# Mutating a minibinder against a NUDIX protein

The starting design is an 87-residue minibinder that sits against several strands and loops of its target, a NUDIX domain-containing protein from Sphingomonadaceae.

Target sequence: MQRRNRLAARIMVLDHEDRLLLFHFTPGDRKSYWATAGGELDPGEDYPTAARRELLEETGFVAPVYGPFAHRETDFLTFAGEPVHAVEQYFVARVAGGPINDDGHTDGERSYMVSHRWWGMDEWLAAGERVYPPDIVELWREAMELVPSSDTSLS

Starting binder sequence: SENLSKEERERRRKAYYQGLARVFKEELRRKGISTKEELLAYLRKFSEEELLEVAKIVYPANGMAGMNFDFVTNERLRKNLVDLLMQ

Folding the sequences together gives this model.
Amino acid sequence: MQRRNRLAARIMVLDHEDRLLLFHFTPGDRKSYWATAGGELDPGEDYPTAARRELLEETGFVAPVYGPFAHRETDFLTFAGEPVHAVEQYFVARVAGGPINDDGHTDGERSYMVSHRWWGMDEWLAAGERVYPPDIVELWREAMELVPSSDTSLS
Amino acid sequence: SENLSKEERERRRKAYYQGLARVFKEELRRKGISTKEELLAYLRKFSEEELLEVAKIVYPANGMAGMNFDFVTNERLRKNLVDLLMQ
Repeated sequence: MQRRNRLAARIMVLDHEDRLLLFHFTPGDRKSYWATAGGELDPGEDYPTAARRELLEETGFVAPVYGPFAHRETDFLTFAGEPVHAVEQYFVARVAGGPINDDGHTDGERSYMVSHRWWGMDEWLAAGERVYPPDIVELWREAMELVPSSDTSLS
Repeated sequence: SENLSKEERERRRKAYYQGLARVFKEELRRKGISTKEELLAYLRKFSEEELLEVAKIVYPANGMAGMNFDFVTNERLRKNLVDLLMQ
């Protein structure tokens, strides 16, 4: 038994212009990377509950969370060097955008998270940045389809 | 071959990387590197790319093929590799 299963909920957090919220991490002497909102399930927690909790904790937004709409399994070393088999479910939330309240992040997260940014997709594709999950553009497109930003037939 | 089971292909891949890891360990012995502190100091001289090449041998040799190394610090990865190489 060499890899712990790490169960996590990830949230594609979109503003009304379909920008995606990503968090920027600088882990010591390695190149930085960007990541979606989300985190590991608490003991006994299910994925939808974790998604709502992580949205609030990491951003301060309170909004309906839709999903899961995608499932990913990957193997990686955590920041702490622990080998994990990550089992992740993806959710989407449409929010107003703008400043976030990240007071809910843990002290550990604060030690290596340096910033956040609302990315446009064209801007993201041009930047060539490292990101988790690596198939972020596919998930972004699926999220936009699930929660359309505007539709005159619906409003 | 194409008719090998998934488990047998994985076993052969692990053995292949165990062979590569043994070659690397023999190079360490030839250089007089015998303690964890000496190996850590040696790995600190590697570029990030060189360090990742060692990781891509050592992790599959220990049954952890396909590992993503993007999120771990280089220093944490060095310490992990020292432990795996000297277990």

Most contacts come from the loop between the binder's third and fourth helices. There, Asn68 makes backbone hydrogen bonds with target strand residues Asp75 and Leu77, Phe71 rests among target aromatic rings, and Asp70 forms a salt bridge with target Arg130. The flanking helices reach the target loops around Arg30 and Ala80.

All structures and outcomes here are computed, with no assay behind them. Each design is compared with the template, the best sequence so far. Mutations always refer to the binder.

## Design 1: Tyr59→Leu/Asn62→Asp

Both positions lie in helix 3, where Tyr59 packs against target Leu77 and Asn62 has no lasting target contact. Predicted affinity falls sharply, and the binder cannot be placed reliably. Losing the aromatic ring or adding a negative charge could be responsible; the pair does not separate the two.

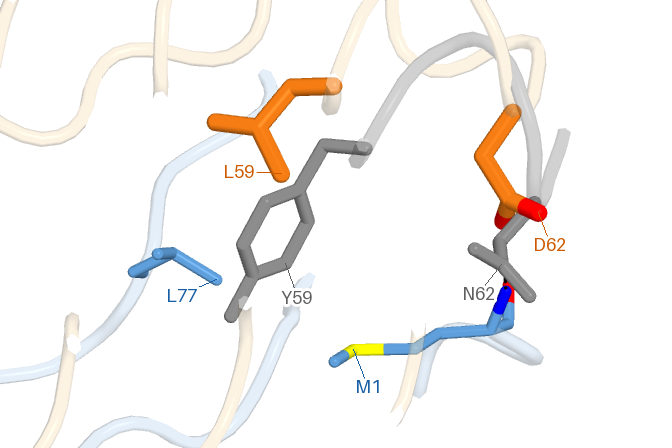
Tyr59→Leu/Asn62→Asp with target Met1 and Leu77, showing old side chains in gray, new ones in orange and target residues in blue. In every panel, a dashed line is a polar contact in that particular model; the text counts only contacts that most of the models share.

## Design 2: Val72→Glu

In the loop, Val72 lies against target Leu77 while its backbone hydrogen-bonds to target Arg30. The mutation is predicted to impair binding severely, leaving no dependable pose. A carboxylate is probably costly where a nonpolar side chain covered a leucine, because charged groups resist being shielded from water.

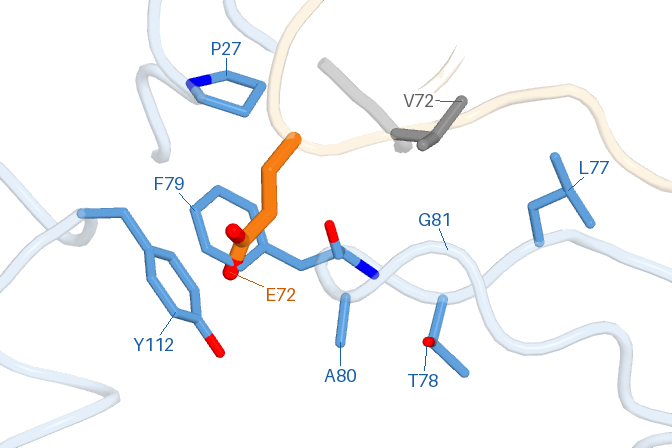
Val72→Glu, overlaid on the template's pose, with target Pro27 and Leu77 through Gly81.

## Design 3: Val72→Ile

This mutation adds a carbon to the same side chain beside target Leu77. Predicted affinity is essentially unchanged, so the template keeps valine. Isoleucine preserves the original contacts and also reaches target Gly81. Elsewhere, binder Arg76 gains a hydrogen bond to the target Phe79 backbone, while some polar links to target Asp29 and Arg130 disappear. Position 72 appears to need nonpolar character and to tolerate a little extra bulk.

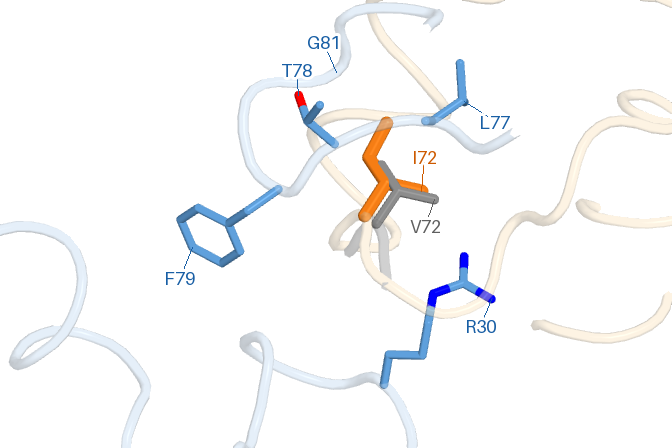
Val72→Ile with target Arg30, Leu77, Thr78, Phe79 and Gly81.

## Design 4: Leu52→Met/Arg76→Phe

Leu52, in helix 3, only grazes target Arg30. Arg76, in helix 4, packs against target Ala80 and Gly81 and hydrogen-bonds to the Ala80 backbone. Together the mutations cause a large fall in predicted affinity. Met52 now packs on target Arg30, but Phe76 retains only the Gly81 contact, and binder Thr73 leaves target Phe79. A rigid ring may suit this loop poorly, although the methionine could also contribute.

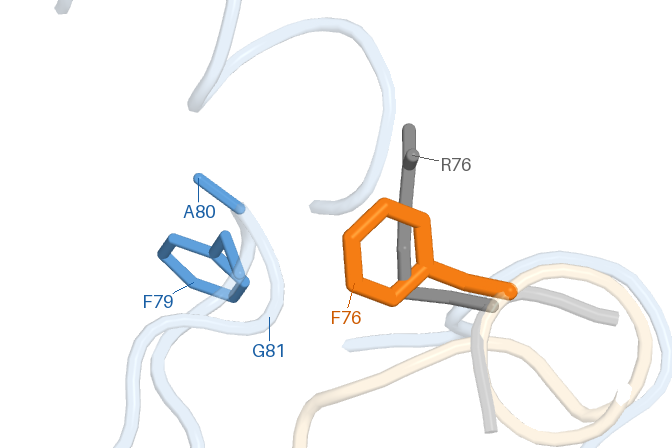
Arg76→Phe with target Phe79, Ala80 and Gly81.

## Design 5: Leu77→Thr

The binder's own Leu77, in helix 4, makes only marginal contact with target Leu77. Replacing it is predicted to impair binding greatly, and no reliable pose emerges. So light a contact does not explain the loss. The leucine may instead support the binder's fold, a role less suited to threonine, which is smaller, more polar and less favorable in helices.

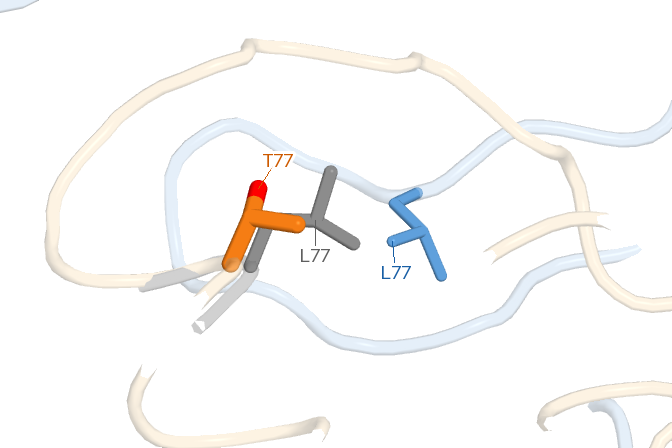
Binder Leu77→Thr, overlaid on the template's pose, with target Leu77.

## Design 6: Phe71→Asp/Glu75→Arg

The loop's Phe71 nestles against target Tyr33, Phe76 and Tyr132, whereas Glu75 in helix 4 just brushes target Asp29. Predicted affinity drops steeply, and the binder's position becomes uncertain. Exchanging a ring for a small charged group in an aromatic cluster is the likelier cause, but the two effects are not isolated.

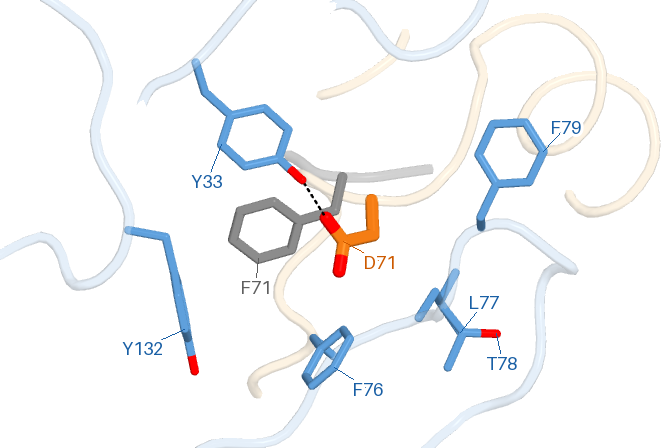
Phe71→Asp with target Tyr33, Phe76, Leu77, Phe79 and Tyr132.

## Design 7: Glu48→Ala

Glu48 extends from helix 3 to lie against target Arg30. Shortening it lowers predicted affinity by a wide margin. Ala48 has no persistent target contact, the binder shifts, and its Asp70 loses a backbone hydrogen bond to target Arg130. A long acidic side chain beside the positive Arg30 probably helps hold the binder's orientation.

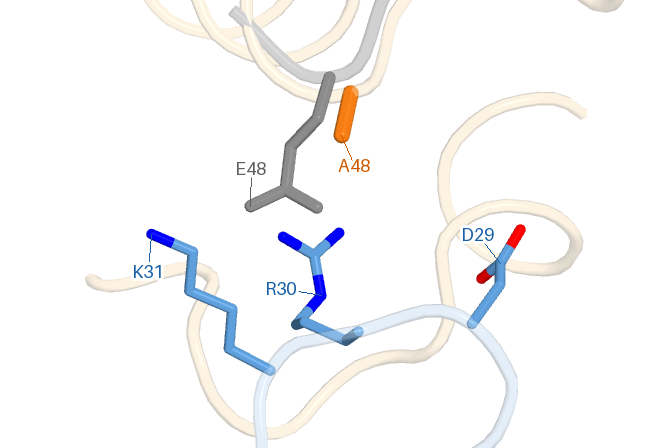
Glu48→Ala with target Asp29, Arg30 and Lys31.

## Design 8: Phe71→Tyr/Arg78→Phe

Phe71 occupies the target's aromatic cluster, and Arg78 in helix 4 forms a salt bridge with target Asp29. The pair is predicted to impair binding heavily, with no trustworthy pose. Tyrosine's hydroxyl may be hard to accommodate, and phenylalanine cannot form a salt bridge. Either could matter, so this does not show that tyrosine alone is excluded.

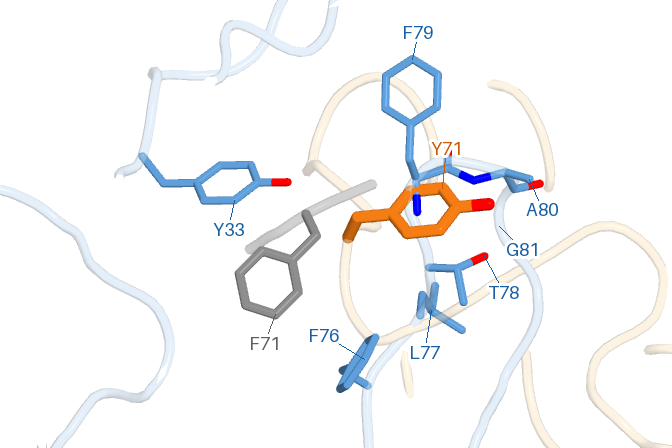
Phe71→Tyr, overlaid on the template's pose, with target Tyr33 and Phe76 through Gly81.

## Design 9: Asn62→Gln

Asn62 in helix 3 has no stable contact with the target, and glutamine lengthens its side chain by one methylene group. Predicted affinity rises, and this design becomes the template. Gln62 merely skims target Met1, while binder Met64 gains packing against target Arg3 and binder Asn74 loses a hydrogen bond to the target Asp29 backbone. The benefit may be indirect: glutamine suits helices better than asparagine does and could help position the following loop.

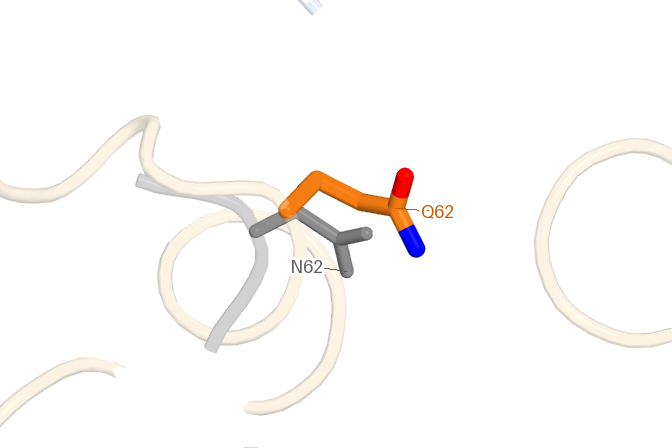
Asn62→Gln, with no target residue near enough to be drawn.

## Design 10: Phe71→Lys

On the new template, which carries Gln62, the ring contacting target Tyr33, Phe76 and Tyr132 is changed on its own. Predicted affinity plunges, and no convincing pose remains. Lysine can interact with aromatic rings, but it apparently cannot replace phenylalanine's flat nonpolar surface here. This single mutation shows that position 71 matters in its own right.

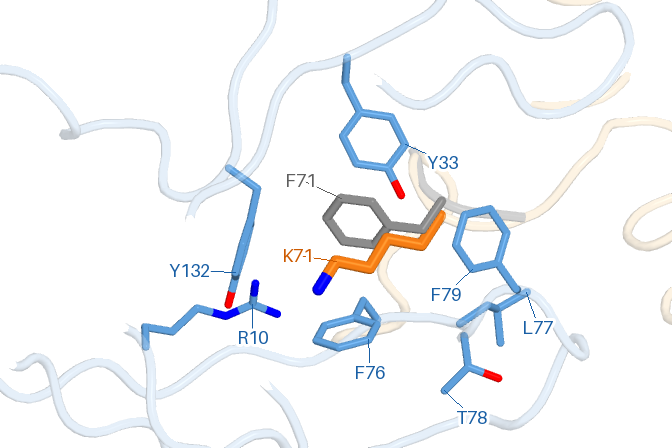
Phe71→Lys, overlaid on the template's pose, with target Arg10, Tyr33, Phe76, Phe79 and Tyr132.

## Design 11: Phe69→Trp/Leu77→Trp

Phe69, in the loop, packs on target Leu77 and hydrogen-bonds through its backbone to target Arg30. Binder Leu77 lightly touches those same residues. Predicted binding is far weaker, and the binder finds no well-defined placement. Two bulky indole rings may overcrowd this region, though either might be enough.

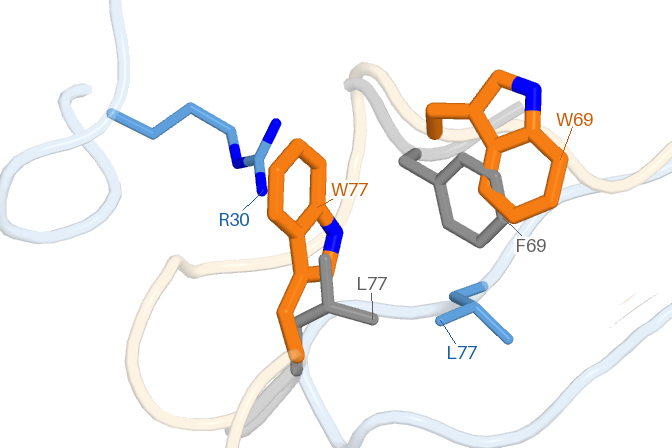
Phe69→Trp/Leu77→Trp, overlaid on the template's pose, with target Arg30 and Leu77.

## Design 12: Thr73→Asp

Thr73, at the end of the loop, rests against target Pro27 in the template. The mutation is predicted to impair binding. Asp73 gives up that contact, packs on target Phe79 and forms a backbone hydrogen bond with it, but also brings its negative charge close to target Asp29. Repulsion and the lost proline contact plausibly outweigh the new interactions.

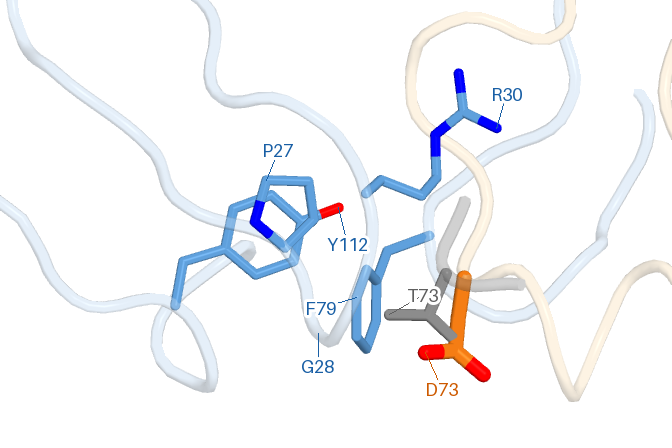
Thr73→Asp with target Pro27, Gly28, Arg30, Phe79 and Tyr112.

## Design 13: Tyr59→Phe/Leu77→Val

Tyr59 packs against target Leu77, while binder Leu77 sits at the fringe of target Arg30 and Leu77. Predicted affinity falls drastically, without a credible pose. Valine is shorter than leucine and branched like the threonine of design 5, so it may disturb helix 4 similarly. The loss of tyrosine's hydroxyl cannot be judged separately.

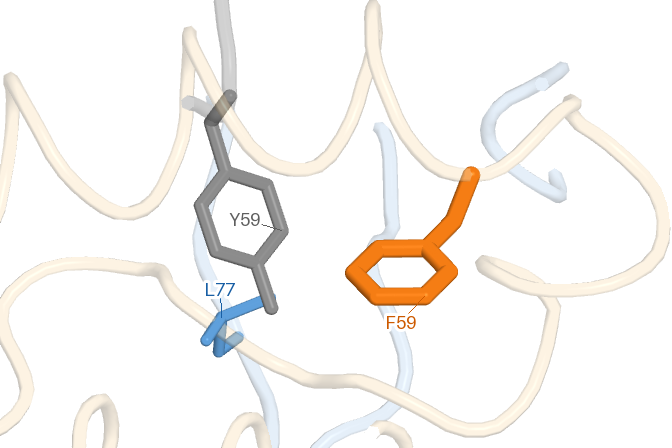
Tyr59→Phe, overlaid on the template's pose, with target Leu77.

## Design 14: Tyr59→Trp

Here the ring of Tyr59, against target Leu77, is enlarged with no accompanying mutation. Predicted affinity falls. Trp59 still packs on that leucine, and binder Met64 and Leu84 gain contacts with target Gln2 and Met1, respectively. These contacts do not account for the decline; tyrosine's particular shape or its hydroxyl may simply fit better.

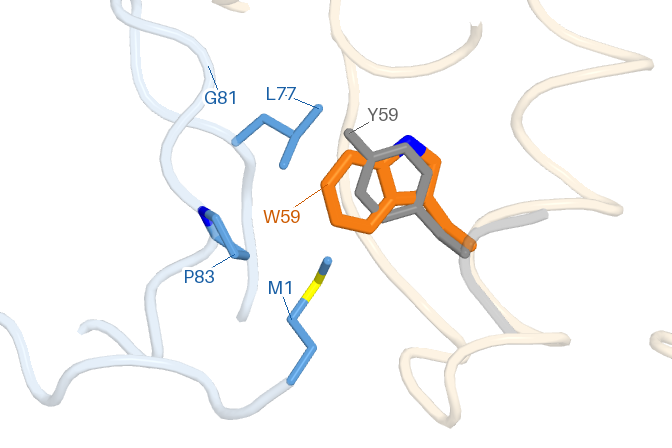
Tyr59→Trp with target Met1, Leu77, Gly81 and Pro83.

## Design 15: Asn74→Ser/Arg76→Gln

In helix 4 of the template, Asn74 packs against and hydrogen-bonds to target Asp29 and Arg30, while Arg76 lies on target Ala80 and Gly81. The pair is predicted to improve binding and is carried forward. Ser74 hydrogen-bonds to target Asp29 through both backbone and side chain but no longer contacts Arg30, and Gln76 preserves the arginine's packing. Binder Glu48 gains packing on target Arg30, and binder Asp70 now packs on and hydrogen-bonds to target Tyr132. The smaller side chains may let the interface settle more closely, but neither can be credited alone.

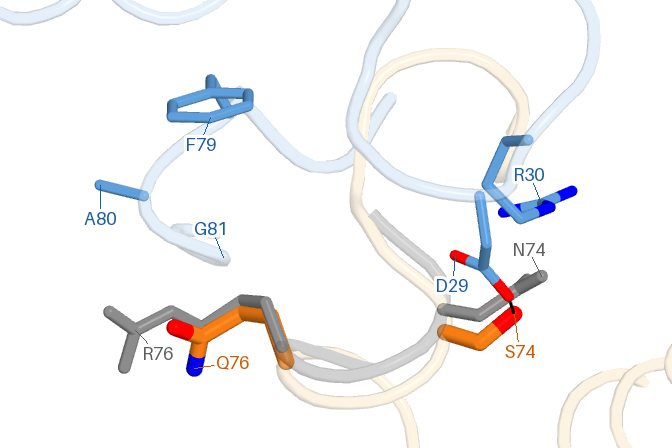
Asn74→Ser/Arg76→Gln with target Asp29, Arg30, Phe79, Ala80 and Gly81.

## The final design

Design 15 is the best overall. It carries Asn62→Gln/Asn74→Ser/Arg76→Gln, has a confidently modelled interface and is predicted to bind better than the starting design.

Final binder sequence: SENLSKEERERRRKAYYQGLARVFKEELRRKGISTKEELLAYLRKFSEEELLEVAKIVYPAQGMAGMNFDFVTSEQLRKNLVDLLMQ

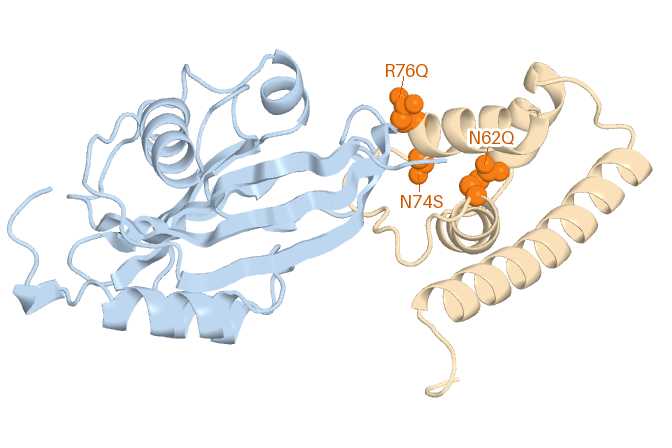
The final complex, with the target in pale blue, the binder in pale orange and side chains that differ from the start as orange spheres.

## What this target wants from a binder

The predictions favor a loop that pairs its backbone with the target strand at Asp75 and Leu77, as binder Asn68 does, amid nonpolar packing. Binder position 71 favors phenylalanine against target Tyr33, Phe76 and Tyr132. Target Leu77 is covered by binder Tyr59, Met67, Phe69 and a valine or isoleucine at 72. Leucine is preferred at binder position 77, perhaps for structural support.

Around this core, the models favor complementary polar groups, with binder Glu48 at target Arg30 and binder Asp70 at target Arg130 and Tyr132. They also favor neutral polar residues in the binder's flanking helices: glutamine at 62, and serine at 74 together with glutamine at 76.

The predictions argue against lysine at binder position 71, acidic residues at 72 or 73, alanine at 48, tryptophan at 59 and threonine at 77. Added contacts alone are a poor guide, since several designs gain them while losing predicted affinity.